Client: How does a binder grip a surface where hydrophobic side chains on strands lie among charged residues and loops? My target is a carboxypeptidase regulatory-like domain-containing protein from Blastopirellula.

Its sequence: MPKTNFTNRKPLCSAARSSLWVCGLLAFAGCGGSTYDVAPVKGQVTLDGEPIPQTSVMFLPDSGRPAVAITDEQGNYELAYTRDSRGAPPGIYRVEISTAALLSFPKPSDEKFPARYNTETELVYEVKDEINLIDFHLQKK

My starting 80-residue minibinder: SKEDERRLLRFYESLLRETLSKEEALRRIMDFIKEMGFDGNNHLKDFAREQIDSVSEEHLHIAYFFIYHHMRHLIRLRAQ

Co-folded model of the target and the binder:
């Protein structure tokens, strides 16, 4: 990463770039930052080695609100907690993974994943106070 | 309880069969949250509002899906 500081621009350090990010540390932390202590959670969902798009991922805690995501065309996801925060609070979660989320009237036959990954989920994962890279390499059998 | 899960499923299916505005969808969901005894759960109510707000009306079924699964989880926790 180049150090630009060079002089010149204060970026604002600053700022520049992001003015977009750094220089606004104090202000942005007050204005648009997350008000929740969440840790980032991202990863990929595959079924028998195939990345599966348009799949819901729900991290369900014993108390409090869930964090949710829908996988993209490469099967990747990033959890959202609120409109303004991405991730989930550190803790233990049951995870449900299901393909029916995007259908306007889902039927049981629309579900690609076995029940042990959704309605009777056996998936339990810990979100740690750090960046969490959690892949779900699931199997049909 | 299994009865509560069946009531929730019937409610979810009723939302899927109708074309509702965001305001009407949210009102029905809040009424159902209260009917099921979760009116004191502010996390659930905030989650429901945000799911509805985050989608266009033609995609309300996505919000319904996440709200349904969250409520089912809560019903199962209560039954333990």
């Amino acid at each position: 990463m180049p150090k630009t500081n060079f002089t010149n621009r204060k970026p604002l350090c600053s700022a520049a770039r992001s003015s977009l990010w750094v220089c606004g540390l104090l202000a942005f932390a007050g204005c648009g930052g997350s008000t929740y202590d969440v840790a980032p959670v991202k990863g990929q969902v595959t079924l028998d080695g195939e990345p599966i798009p348009q799949t819901s991922v729900m991290f369900l805690p014993d108390s409090g609100r869930p964090a949710v995501a829908i996988t993209d065309e490469q099967g990747n996801y990033e959890l959202a907690y609120t409109r303004d925060s991405r991730g989930a609070p550190p803790g233990i979660y049951r995870v449900e993974i299901s393909t029916a989320a995007l259908l306007s009237f889902p039927k049981p036959s629309d579900e690609k994943f076995p029940a042990r990954y959704n309605t009777e989920t056996e998936l339990v994962y810990e979100v740690k106070d750090e960046i969490n890279l959690i892949d779900f390499h699931l199997q049909k059998k | 309880s299994k009865e509560d899960e069946r009531r929730l499923l019937r409610f979810y299916e009723s939302l899927l069969r109708e074309t509702l505005s965001k305001e009407e969808a949210l009102r029905r969901i809040m009424d159902f949250i209260k009917e099921m005894g979760f009116d004191g759960n502010n996390h659930l109510k905030d989650f429901a509002r945000e799911q509805i707000d985050s989608v266009s009306e033609e995609h309300l079924h996505i919000a319904y899906f996440f709200i349904y699964h969250h409520m089912r989880h809560l019903i199962r926790l209560r039954a333990q």

Consultant: It has to cover nonpolar surface while accommodating nearby charges. Your binder lays helix 4 across the strands, with helices 1 and 3 reaching the loops. Every structure here, and every gain, loss or tie, is computed rather than measured. Each variant is compared with the template, the best design so far.

Client: Do the binder changes Leu16Ile, Phe47Tyr and Ile62Trp together leave binding intact?

Consultant: No, predicted binding is badly impaired. The original residues, on helices 1, 3 and 4, touch the target at Phe105, the Arg65/Pro66/Val68 patch and Leu102, respectively. The variant has no reliable placement, and no single change can be blamed.

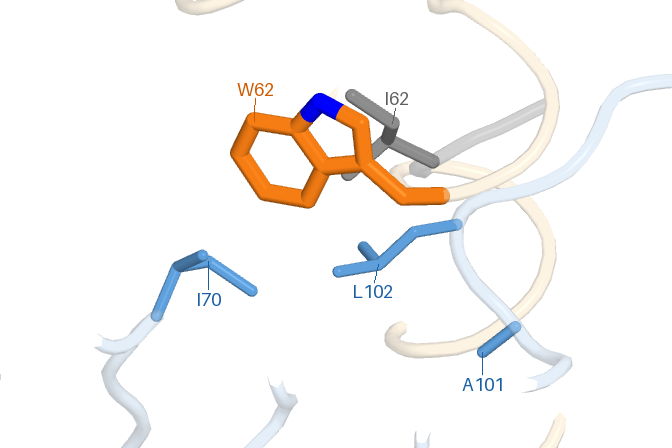
Ile62Trp near target Ile70, Ala101 and Leu102, with the old side chain gray, the new orange and target residues blue. These views use one predicted model apiece and draw its polar contacts as dashes; the text follows the consensus of the predictions, so the two can differ.

Client: Does His43Arg make the binder stickier?

Consultant: No, it is modelled as far less sticky. This helix 3 histidine rests against target Gly64. A long cation may be unwelcome beside target Arg65, but the complex is too uncertain to tell.

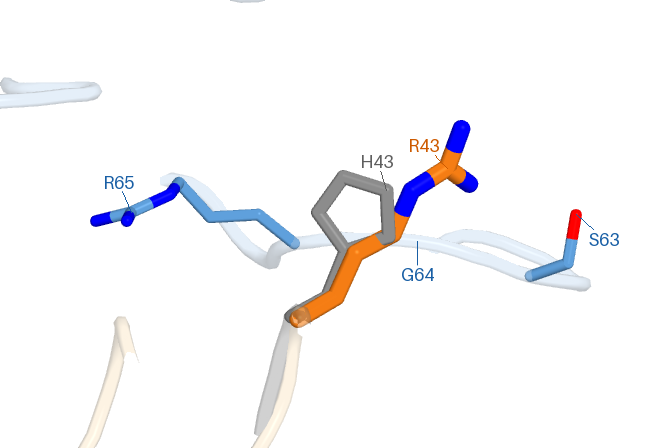
His43Arg near target Ser63, Gly64 and Arg65.

Client: With Asp46Ile, does it become less sticky?

Consultant: Yes, much less, by prediction. Either residue on helix 3 only grazes target Arg65, so contacts don't explain the drop. Longer-range attraction between aspartate and arginine might matter.

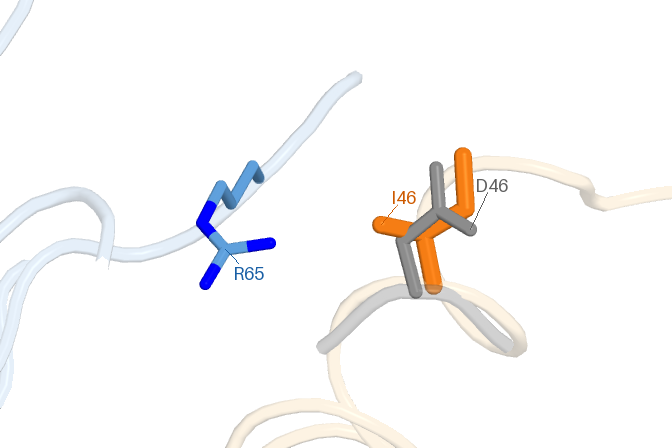
Asp46Ile beside target Arg65.

Client: Do Glu13Asp, Asp46Leu and Phe66Leu hold the target more firmly?

Consultant: No, the expected hold is far weaker, with no dependable arrangement. In the template, Glu13 on helix 1 and Asp46 hardly reach the target, whereas Phe66 on helix 4 covers target Ser56, Met58, Val68 and Ile70. Losing that ring is plausibly costly, though its effect isn't isolated.

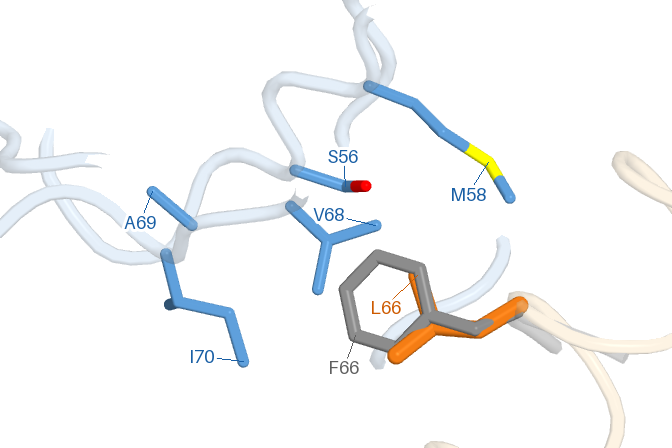
Phe66Leu near target Ser56, Met58, Val68 and Ile70.

Client: Is binding better after Phe65Leu, or not?

Consultant: It is predicted to be worse. On helix 4, phenylalanine meets target Ser56, Ala100 and Ala101; leucine keeps only Ala100, and binder His61 loses target Ser104. Binder Ile62 gains target Ile70 and binder His69 hydrogen-bonds to target Ser98, apparently without making up for the missing ring.

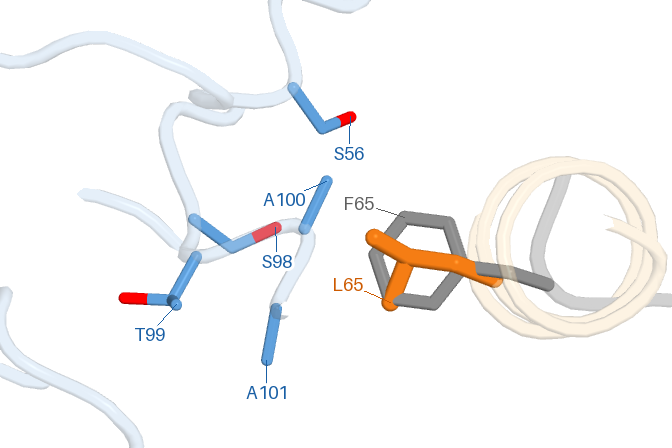
Phe65Leu near target Ser56, Ala100 and Ala101.

Client: Are Phe47Leu, Asp53Glu and Leu77Met likely to hurt the interaction?

Consultant: Yes, severely, in the prediction. They alter the ring over target Pro66, helix 3's salt bridge to target Arg83 and helix 4's contact with target Asp62. Without a credible complex, the cause stays open.

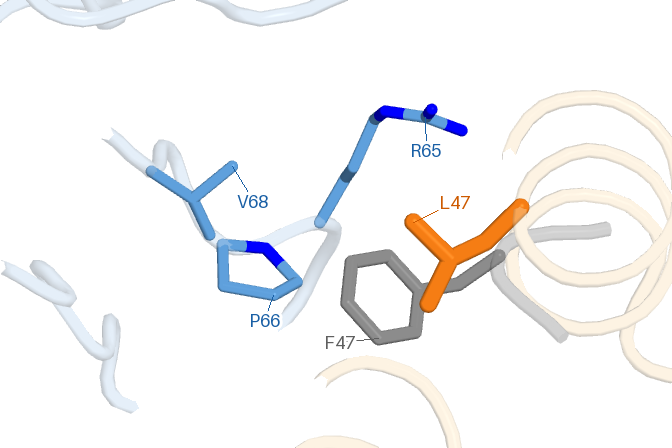
Phe47Leu near target Arg65, Pro66 and Val68.

Client: Does Asp53Asn leave binding intact?

Consultant: No, it impairs computed binding. The salt bridge to target Arg83 disappears, and asparagine finds no lasting partner. Since the two side chains are similar in size, charge probably makes the difference.

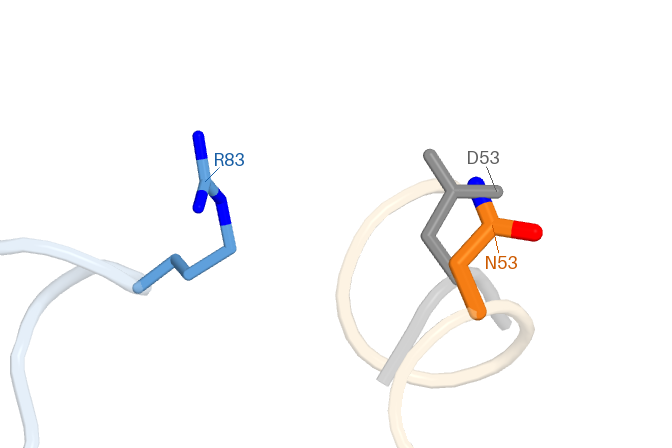
Asp53Asn beside target Arg83.

Client: Do Glu50Lys, Gln51Arg and Arg76Lys make the binder stickier?

Consultant: No, far less sticky by prediction, and its position becomes uncertain. In the template, helix 3's Glu50 pairs with target Arg65, its neighbor Gln51 brushes target Val68, and helix 4's Arg76 bonds to target Glu120 and the Thr119 backbone. Added positive charge near Arg65 may be repelled, but the changes can't be separated.

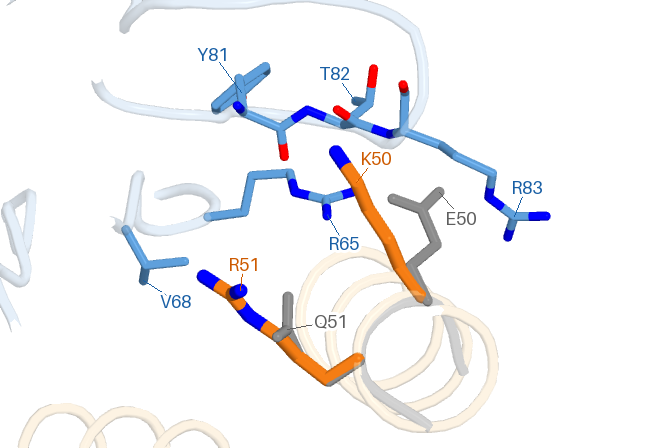
Glu50Lys and Gln51Arg, overlaid on the template's pose, near target Arg65, Val68 and Arg83.

Client: With Phe47Tyr alone, does it become less sticky?

Consultant: Yes, the modelled loss is large. Phenylalanine lies against target Arg65, Pro66 and Val68, while tyrosine yields no trustworthy fit. Its extra hydroxyl may lack room or a hydrogen-bond partner.

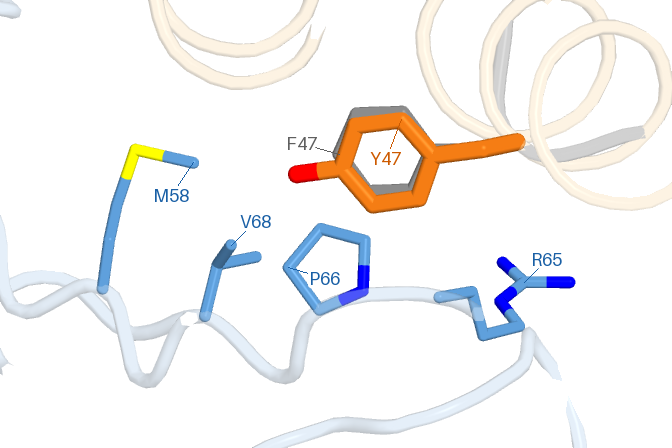
Phe47Tyr, overlaid on the template's pose, near target Met58, Arg65, Pro66 and Val68.

Client: Do Tyr12Gly, Asp46Ile and Phe65Leu hold the target more firmly?

Consultant: No, far less firmly, as computed. On helix 1, Tyr12 skims target Pro106; glycine makes no stable contact and may loosen the helix. The other changes are each unfavorable alone: Ile46 again grazes target Arg65, and Leu65 reaches only target Ala100. Binder Phe66 also loses target Ser56.

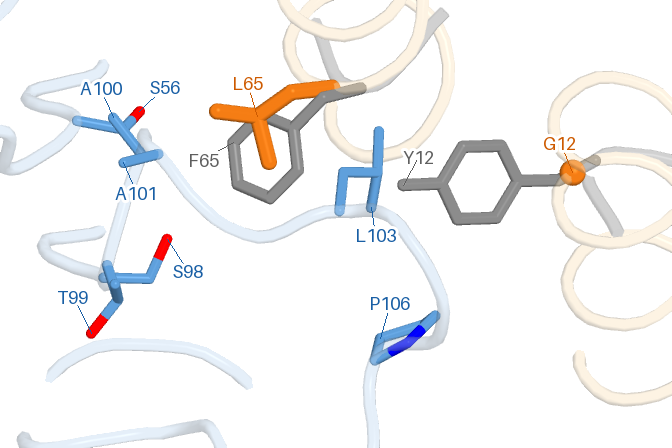
Phe65Leu and Tyr12Gly near target Ser56, Ala100, Ala101 and Pro106.

Client: Is binding better after Phe65Trp, or not?

Consultant: Better, the prediction says, so this becomes the template. Tryptophan keeps target Ser56, Ala100 and Ala101, adds Ser98 and hydrogen-bonds to Ser56. A broad ring with an NH donor seems to suit these small, partly polar residues, although binder Arg76 loses its bridge to target Glu120.

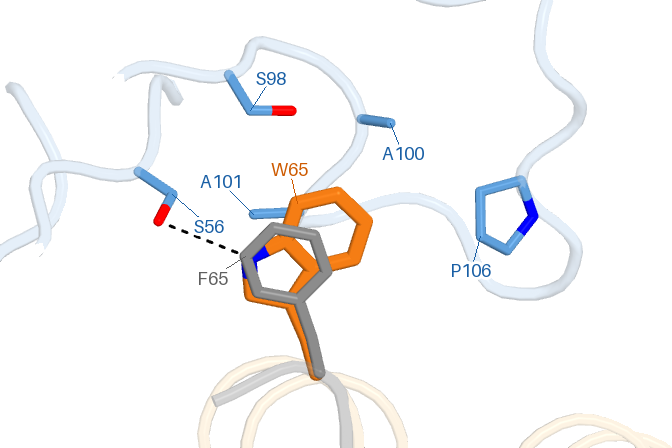
Phe65Trp near target Ser56, Ser98, Ala100 and Ala101.

Client: Is Phe66Tyr likely to hurt the interaction?

Consultant: Yes, it is expected to hurt greatly. Tyrosine keeps target Met58 and Val68 but loses Ser56 and Ile70. Binder Trp65 loses its hydrogen bond too, though Arg76 regains its bridge. The hydroxyl probably sits poorly on this largely nonpolar patch.

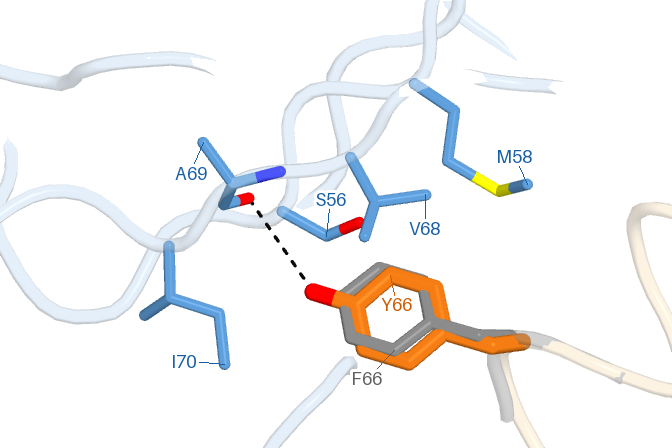
Phe66Tyr near target Ser56, Met58, Val68 and Ile70.

Client: Does His69Arg leave binding intact?

Consultant: Yes, and it improves predicted binding, joining Trp65 in the template. This helix 4 residue still touches target Met58 and now forms a salt bridge with Glu96, presumably thanks to arginine's reach and charge. Binder Arg76 recovers target Glu120, while binder His61 stops packing against target Leu102.

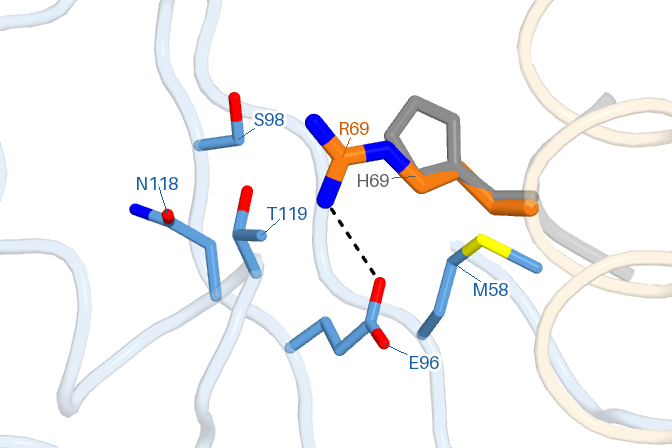
His69Arg near target Met58, Glu96 and Ser98.

Client: Does His70Glu make the binder stickier?

Consultant: No, much less sticky in the model, with no convincing bound structure. This helix 4 histidine leans on target Pro66, where a carboxylate might shed water for little return.

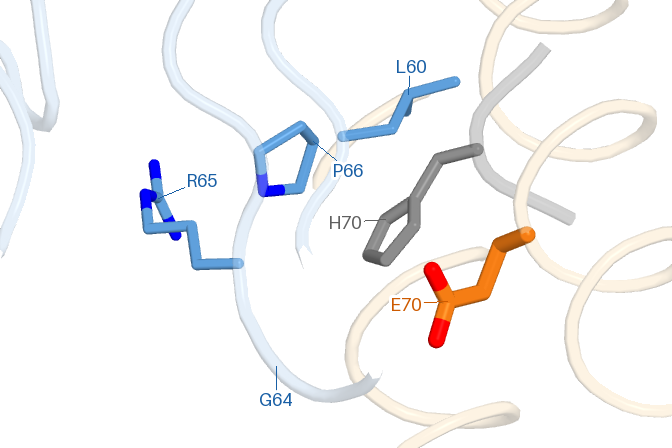
His70Glu near target Leu60, Arg65 and Pro66.

Client: With Glu50Tyr, does it become less sticky?

Consultant: No, it is predicted to be about equally sticky, so the template keeps Glu50. Tyrosine trades the salt bridge for packing against target Arg65, Thr82 and Arg83, while binder Phe47 loses Arg65. Gains and losses apparently cancel.

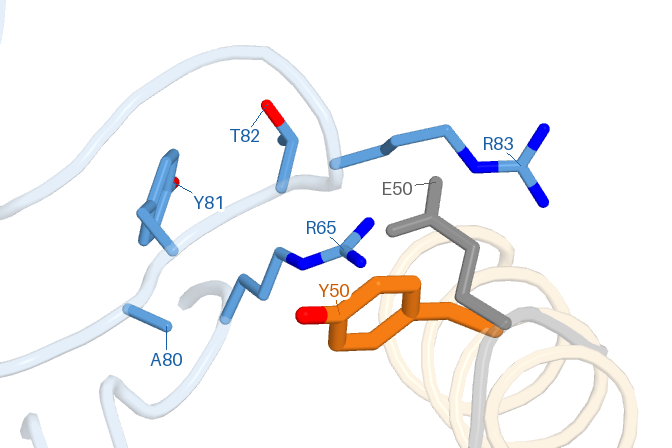
Glu50Tyr near target Arg65, Thr82 and Arg83.

Client: Do Gln51Met, Trp65Phe and His70Trp hold the target more firmly?

Consultant: Yes, more firmly by prediction, and all three enter the template. Met51 has no persistent target contact, and the restored Phe65 gives up target Ser98 and the Ser56 hydrogen bond. Trp70 extends beyond target Pro66 to Leu60 and Arg65. That wider coverage could explain the gain, but no variant isolates it.

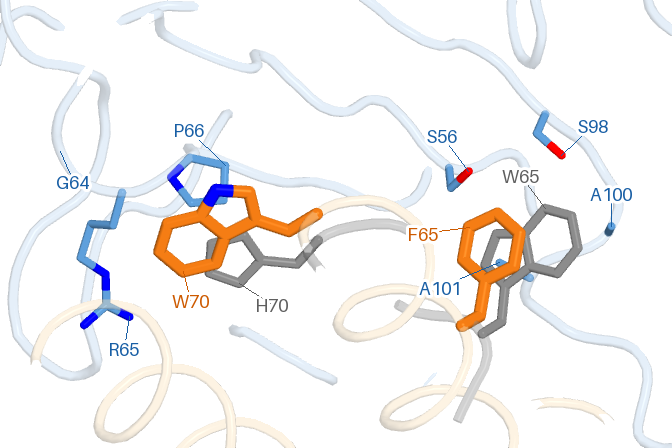
His70Trp and Trp65Phe near target Ser56, Arg65, Pro66 and Ala100.

Client: Which design is best overall?

Consultant: That one, with predicted binding far better than the start. Its net changes are Gln51Met, His69Arg and His70Trp.

Its sequence: SKEDERRLLRFYESLLRETLSKEEALRRIMDFIKEMGFDGNNHLKDFAREMIDSVSEEHLHIAYFFIYRWMRHLIRLRAQ

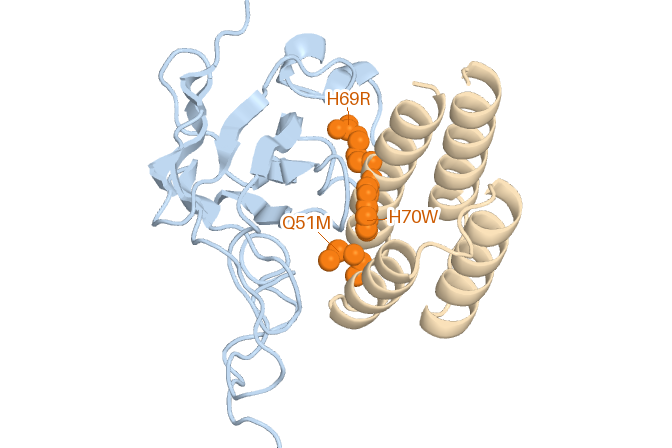
The final complex, target pale blue and binder pale orange, with side chains that differ from the start as orange spheres.

Client: What does this target want from a binder?

Consultant: The predictions favor an aromatic center on helix 4: Phe66 over target Met58, Val68 and Ile70, and a ring at binder position 65, where tryptophan beats phenylalanine as a single change. The best design also spreads Trp70 across target Leu60 and Pro66. Around them, binder Arg69 and Arg72 pair with target Glu96, Arg76 pairs with target Glu120, and His61 and His73 hydrogen-bond to the target's backbone.

On helix 3, they favor His43, Phe47 and acids toward the target's arginines, though tyrosine serves about as well at position 50, and Asp53's bridge is not among the final contacts. They argue against hydroxyls on binder rings 47 and 66, leucine at 65, glutamate at 70, removing the charge at 46 or 53, and probably adding cations near target Arg65.